# Side-chain swaps in a minibinder against a PTS EIIA domain

The starting design was a 67-residue helical minibinder set against the PTS EIIA type-1 domain-containing protein from Erysipelotrichaceae. All outcomes here are computational predictions from modeled structures, and nothing was measured experimentally.

Target sequence: MGLFKKKQVFCAPCSGSIIPLCEVSDVVFASETLGPGFAIIPSIGELYAPKNGVISAIFPTKHAVGMTFEDGSEVLFHIGIDTVNLQGEGFSTFVNSGDKVKQGSKLVDFDLPFLESKSIDSTVMVVFTKHKEVSIEPKTVQANEVLDITCE

Starting binder: MIERYWRRAQEIARRRGYSGDLNPIEPLVAKLVLRAVSRGLVALPEEEVEREIEEYLRKLEEALRRQ

Folding the sequences together gives this model.
Amino acid sequence: MGLFKKKQVFCAPCSGSIIPLCEVSDVVFASETLGPGFAIIPSIGELYAPKNGVISAIFPTKHAVGMTFEDGSEVLFHIGIDTVNLQGEGFSTFVNSGDKVKQGSKLVDFDLPFLESKSIDSTVMVVFTKHKEVSIEPKTVQANEVLDITCE
Amino acid sequence: MIERYWRRAQEIARRRGYSGDLNPIEPLVAKLVLRAVSRGLVALPEEEVEREIEEYLRKLEEALRRQ
């Protein structure tokens, strides 16, 4: 079992600028109430699976997706601030709850021009719900780029 | 499962006299769903759900006061 197990690296789920979670304008995310993590100011409105895993939850409004990975870790993706109020407008999903996906599978398209037209903060929060601490260097990334991330 | 925890969160917020925006509750609902799925459960124990929602609302109220 362990001799042939391949670890999946955590890849950027979205193209854009990685910032610390504490810099997000939403106080609940910035205070890490839901867990530690990071955020991405998106340059392209596409969300991809960062590792092989299972889609555990998709909100009816499509702005939030939960994944469980093979190592038992869990991540909540939340696209934008207060975007539940859009009631799904501007979001399209490519997966269903229960789907097994591979790293690089497209999960959600979100319409950046539309969000911008509504003056909505499109920042993507990536929250690790089973970890105590997440550390990552702020940098500009492309989707599916391997990240240098430390989780405890 | 999402709708179940969403209604529960709204009910508890109402009981606490929470008058703020309920949008911040939706990410907690997703976290609870992930936890239930991870454990292979149809639903988390009611006491655990209530504790998590009450704790979250308390922290949210505290964080909003510090703005």
């Amino acid at each position: 079992m362990g001799l042939f197990k391949k670890k999946q690296v955590f890849c950027a789920p979205c193209s854009g600028s990685i910032i610390p979670l504490c810099e997000v304008s939403d106080v609940v995310f910035a205070s890490e109430t839901l867990g530690p993590g990071f955020a991405i100011i998106p340059s392209i409105g596409e969300l991809y699976a960062p590792k092989n895993g299972v889609i555990s939850a998709i909100f009816p409004t499509k702005h939030a997706v939960g994944m469980t990975f093979e190592d038992g870790s869990e991540v909540l993706f939340h696209i934008g601030i207060d975007t539940v109020n859009l009631q799904g407008e501007g979001f399209s999903t490519f997966v269903n709850s229960g789907d097994k996906v591979k790293q690089g599978s497209k999960l959600v398209d979100f319409d950046l021009p539309f969000l911008e037209s509504k003056s909505i903060d499109s920042t993507v929060m990536v929250v690790f719900t089973k970890h105590k601490e997440v550390s990552i260097e702020p940098k500009t990334v492309q989707a599916n780029e391997v990240l240098d991330i430390t989780c405890e | 499962m999402i709708e179940r925890y969403w209604r529960r969160a709204q009910e508890i917020a109402r009981r606490r006299g929470y008058s703020g925006d309920l949008n911040p509750i939706e990410p907690l609902v997703a976290k609870l769903v992930l936890r239930a799925v991870s454990r292979g459960l149809v639903a988390l124990p009611e006491e655990e759900v209530e504790r998590e929602i009450e704790e979250y609302l308390r922290k949210l109220e505290e964080a909003l006061r510090r703005q």

The binder's helix 2 lay across a largely hydrophobic target surface that included F29, L34, F59, L76 and V84, with hydrogen bonds to target N85 at one end and to E74 and K130 at the other. Helix 3 covered target V27, V28 and T33, while I2 in helix 1 rested on target F59 and P60.

Below, each mutant is compared with the reference, meaning the best design up to that point. Swaps always refer to binder residues.

## P27->E

P27, early in helix 2, sat against target F29, L34 and H78. In the modeling, P27->E appeared to compromise binding. No reliable bound structure emerged, so the glutamate's contacts were unknown. A plausible reason is that a compact nonpolar ring suited this greasy spot, whereas a carboxylate would have to shed water to enter it. The starting design stayed the reference.

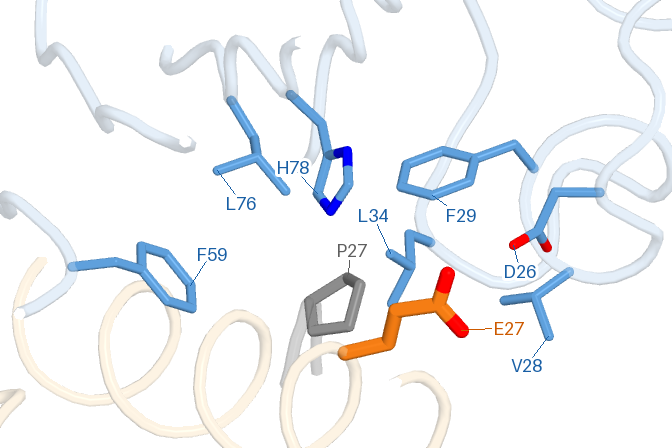
P27->E near target F29, L34 and H78, with the old side chain in gray, the new one in orange and target residues in blue. Each close-up shows one of several predicted models, with close polar atoms joined by dashes; some don't hold up in repeat predictions, and the text doesn't count them.

## E26->K

Next door, E26 lay against target F59 and V84. Binding-wise, the E26->K mutant was predicted to be badly impaired, and it was dropped. The model could not place it with confidence. Lysine keeps a long aliphatic stem but reverses the charge, which suggests that the acidic tip mattered, perhaps because target H63 was nearby.

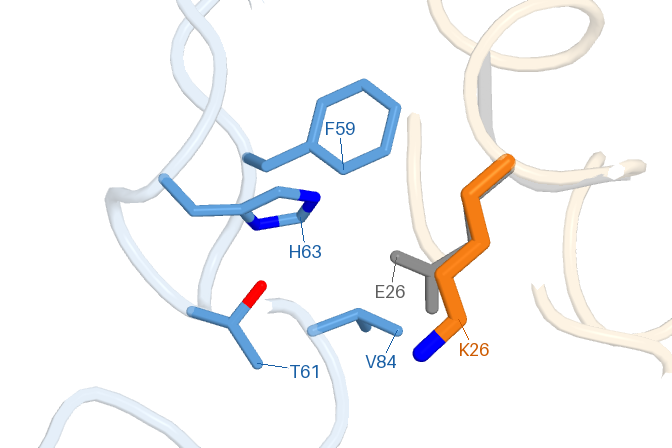
E26->K with target F59, T61, H63 and V84.

## S38->Y

S38, at the far end of helix 2, hydrogen-bonded to target E74 and K130. With S38->Y, predicted affinity fell below that of the reference, and the swap was not kept. The bound arrangement was uncertain. Tyrosine also has a hydroxyl, but carries it much farther out on a bulky ring, probably too far to serve the same partners.

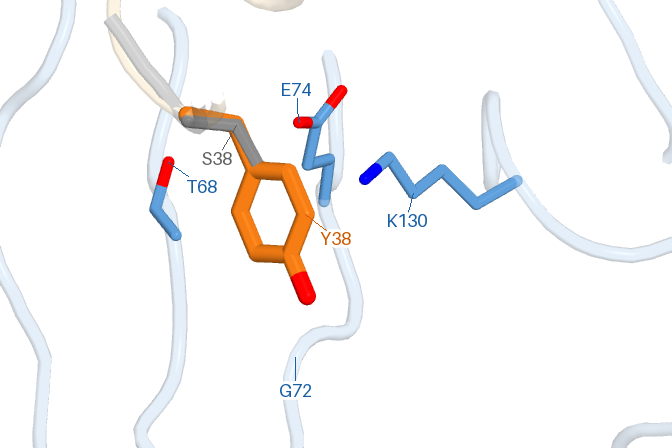
S38->Y with target T68, E74 and K130.

## A63->N

A63 in helix 3 touched target V27. The A63->N mutant had computed affinity similar to the reference. Asparagine kept that contact, so this edge position seemed able to take a somewhat larger, polar group without benefiting from it. Alanine stayed.

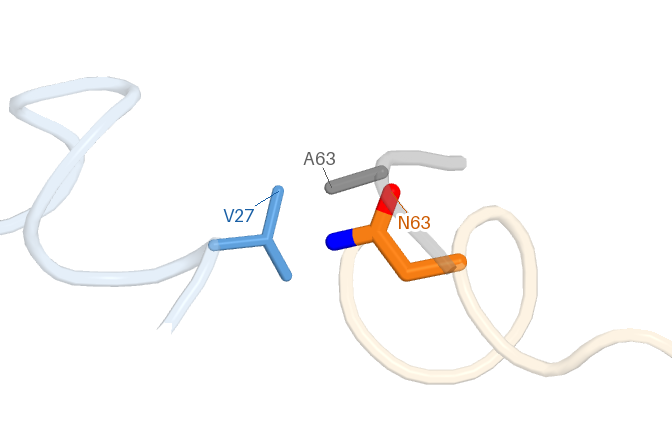
A63->N beside target V27.

## N23->S

N23, near the start of helix 2, leaned on target V84 and hydrogen-bonded to N85. The N23->S swap appeared neutral for predicted binding. Serine gave up both contacts and hydrogen-bonded to target D82 instead, so one polar interaction may have compensated for another. The reference was unchanged.

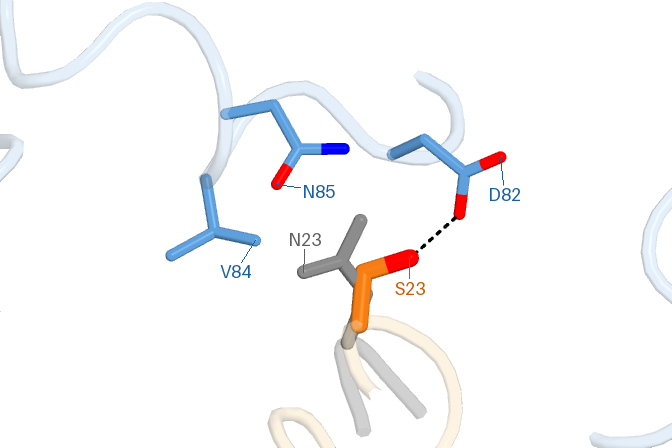
N23->S with target D82, V84 and N85.

## R35->L

R35 in helix 2 only grazed target E74. Modeled binding was essentially unchanged in the R35->L mutant. Leucine was just as marginal a neighbor for E74, and the contact with target T129 passed from binder K31 to binder L34. The arginine's charge apparently contributed little in this version of the design, though it was retained.

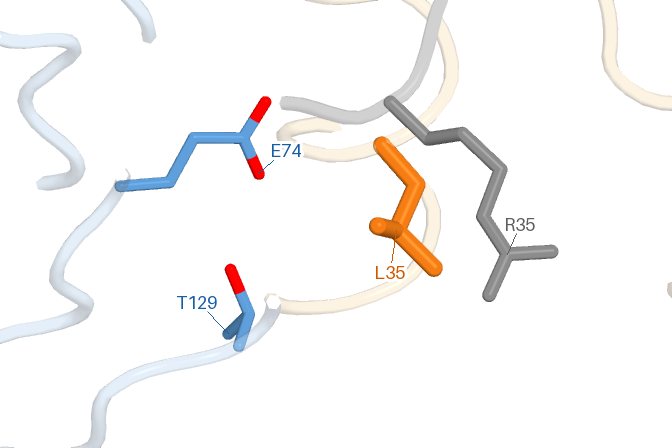
R35->L with target E74 and T129.

## N23->D/V33->T/V37->F

These swaps ran along helix 2, where N23 met target V84 and N85, V33 brushed A57, and V37 rested on S56. Relative to the reference, expected affinity was lowered, and the set was discarded.

There was no trustworthy pose to inspect. Aspartate might have been repelled by target D82, threonine made a nonpolar spot more polar, and phenylalanine might have been too large beside target S56. The effects could not be separated.

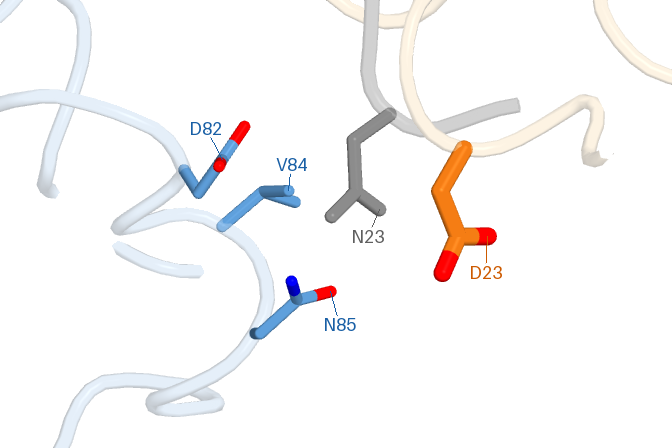
N23->D with target D82, V84 and N85.

## L64->F

L64, near the end of helix 3, had only a glancing contact with target V27. Predicted affinity for L64->F came out about level with the reference. The ring did settle against V27, but extra contact at this rim evidently counted for little, and leucine stayed.

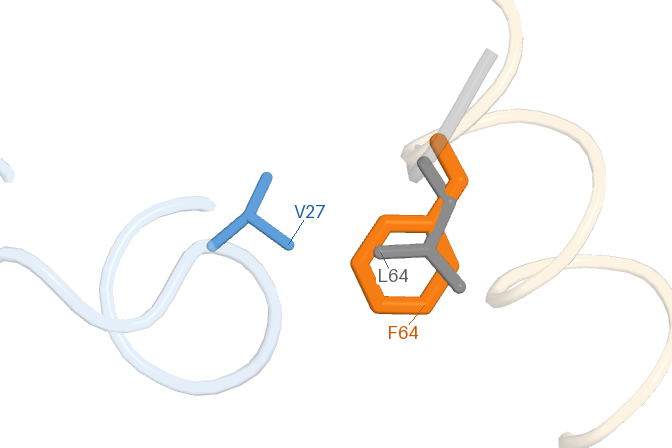
L64->F beside target V27.

## E26->D/L34->E/Y56->D

E26 contacted target F59 and V84, binder L34 lay over target G66, and Y56 in helix 3 covered target V28, T33 and L34. In the calculations, E26->D/L34->E/Y56->D appeared to compromise binding severely, and it was rejected.

The model found no convincing complex. Two large hydrophobic side chains had become acids, one of them near target E74, while the existing acid had been shortened. Burying charge was a likely cost, although no single swap could be blamed.

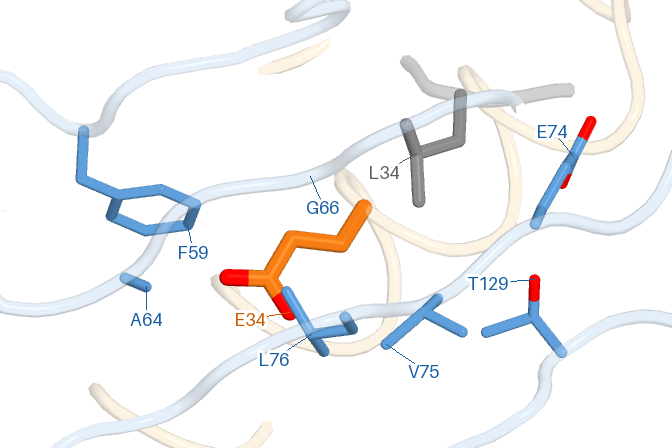
L34->E, with the mutant laid onto the earlier design's pose, among target G66, E74, V75 and L76.

## E26->K/L60->A/A63->N

Here E26, against target F59 and V84, changed along with L60 and A63, which touched target V28 and V27 respectively. This mutant's predicted binding was heavily impaired, so the starting design remained the reference.

Its placement on the target was unresolved. E26->K had caused a large predicted loss alone and could account for this one, whereas A63->N alone had been neutral. Any added cost of trimming L60 was hidden.

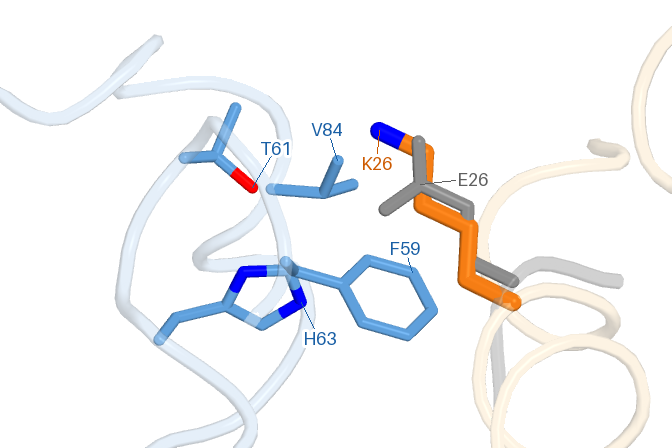
E26->K, with the mutant laid onto the earlier design's pose, near target F59, H63 and V84.

## A30->G

A30, in the middle of helix 2, pointed its methyl group at target F59 and L76. With A30->G, modeled affinity rose, and this mutant became the reference.

Glycine made only faint contact with those residues, while binder L34 gained a contact with target M67. Glycine usually costs helix stability, but removing the methyl may have let the helix seat more comfortably against the target's sheet. The contacts alone did not settle the reason.

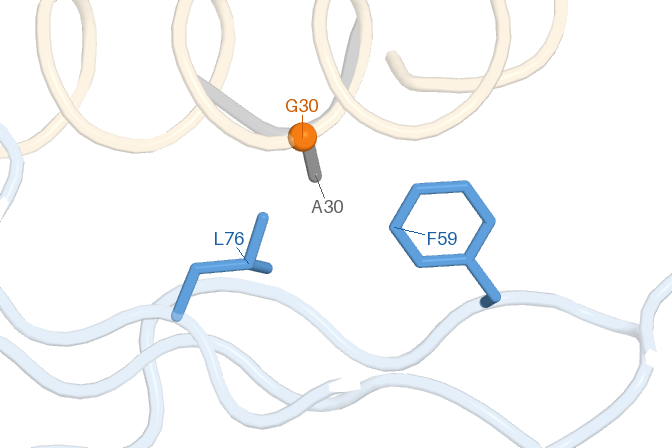
A30->G opposite target F59 and L76.

## E3->Y/V33->L/V37->E

E3 in helix 1 had no consistent partner on the target. In the current reference, V33 sat on target A57 and V37 on S56. The E3->Y/V33->L/V37->E mutant had lower computed affinity and was not carried forward.

Y3 also found no steady partner, L33 and E37 kept the old neighbors, and binder L34 lost target M67. Extra bulk or charge may have nudged helix 2 out of its seat, but such small contact changes explained little.

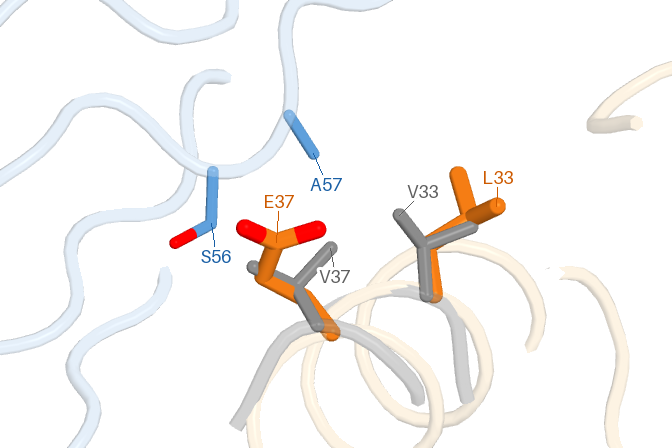
V33->L and V37->E with target S56 and A57.

## I2->F/P24->F/L34->M

I2 lay on target F59 and P60, and P24 skimmed target V28. Binder L34 now contacted target G66, M67, E74 and L76. Together, I2->F/P24->F/L34->M appeared to boost predicted binding, and all three joined G30 in the new reference.

F2 kept the isoleucine's partners, and F24 still only skimmed V28. M34 lay against target S56, G66, V75 and L76, so its flexible, unbranched chain may have fitted the sheet better. Elsewhere, binder L64 engaged target V27, binder K31 stopped packing against target L34, and binder D21 was no longer close to the like-charged target D82. Relief of that repulsion could also have helped, and no one swap could be credited.

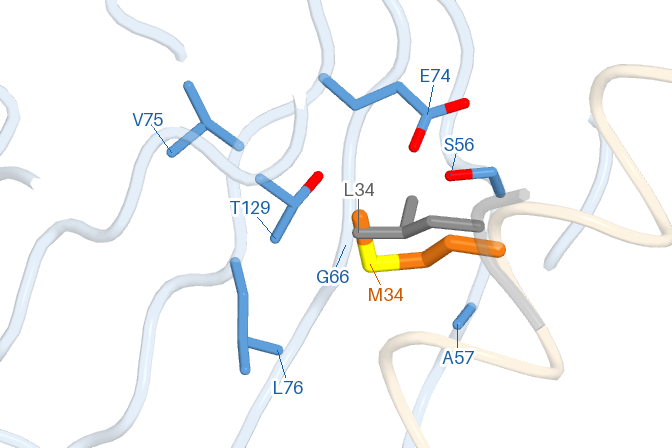
L34->M with target S56, G66, V75 and L76.

## L60->H

L60 in helix 3 now touched both V27 and V28 of the target. Binding-wise, L60->H was predicted to make no real difference. Histidine held on to V28, but both it and binder L64 lost V27. This again suggested that contact with V27 mattered little. Leucine stayed.

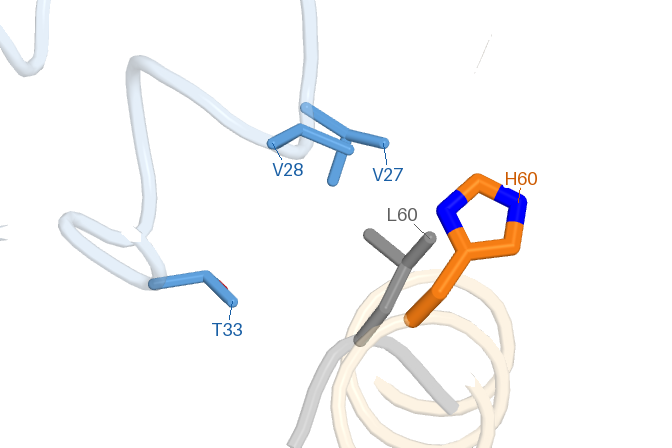
L60->H with target V27, V28 and T33.

## Y56->F

Y56 spread its ring over target V28, T33 and L34. Relative to the reference, Y56->F raised the expected affinity, and it was adopted.

Phenylalanine kept the same partners. Binder F2 added target I58, F24 settled onto target V28, and R35 moved against target E74. Meanwhile, binder E26 lost its contact with target F59, and K31 lost its hydrogen bond to the backbone of target L34. The ring seemed to be the useful part, and removing the hydroxyl may have spared a polar group from partial burial while letting the interface adjust.

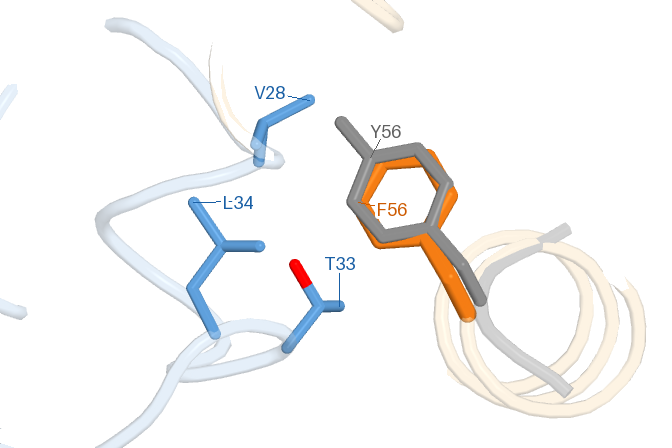
Y56->F over target V28, T33 and L34.

## E26->S/L28->M/A63->N

By this stage E26 hydrogen-bonded to target H63 and H78 and lay against H63 and V84. L28 contacted target L34, and A63 was in loose reach of target V27 and S31. Predicted affinity for E26->S/L28->M/A63->N was far lower, so the reference stood.

S26 lost the histidine hydrogen bonds and only brushed target F59 and V84. M28 kept target L34, while N63 touched target S31 and hydrogen-bonded to T33. Binder K31 regained its backbone hydrogen bond and M34 picked up target E74, but F2 lost target I58 and R35 lost its salt bridge to E74. Losing the glutamate was the likeliest cause, since every mutant that replaced it fared very poorly, although serine was never tried alone.

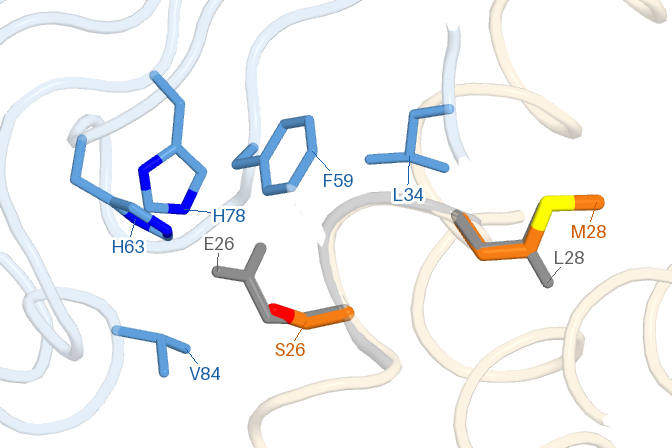
E26->S and L28->M with target L34, F59, H63, H78 and V84.

## What the predictions favor for this target

The best design carried I2->F/P24->F/A30->G/L34->M/Y56->F. Its modeled interface was confident, and its predicted binding was far better than that of the starting design.

Final binder: MFERYWRRAQEIARRRGYSGDLNFIEPLVGKLVMRAVSRGLVALPEEEVEREIEEFLRKLEEALRRQ

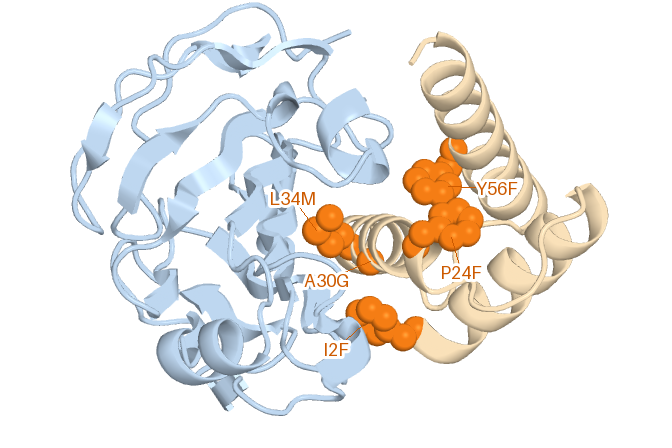
The final complex, with the target in pale blue, the binder in pale orange and side chains that differ from the start as orange spheres.

The predictions favored a snug, mostly nonpolar helix 2 face with specific polar anchors. That meant glutamate at binder position 26, reaching target H63 and H78, and proline at 27, against target F29, L34 and H78. Glycine was preferred to alanine at 30, opposite target F59 and L76, and small polar serine suited 38, beside target E74. On helix 3, phenylalanine at 56 covered target V28, T33 and L34 better than tyrosine, as judged by predicted binding.

Methionine at 34 over the target's sheet, and phenylalanines at 2 and 24, were favored as a group. Binder positions 23, 35, 60, 63 and 64 each tolerated the single swap tried, although R35 later formed a salt bridge with target E74.

The modeling argued most clearly against reversing the charge at 26, putting an acid at 27, or placing a bulky ring at 38. Combined swaps also cautioned against shortening E26, putting acids at 34 and 56, and adding bulk or charge around 33 and 37.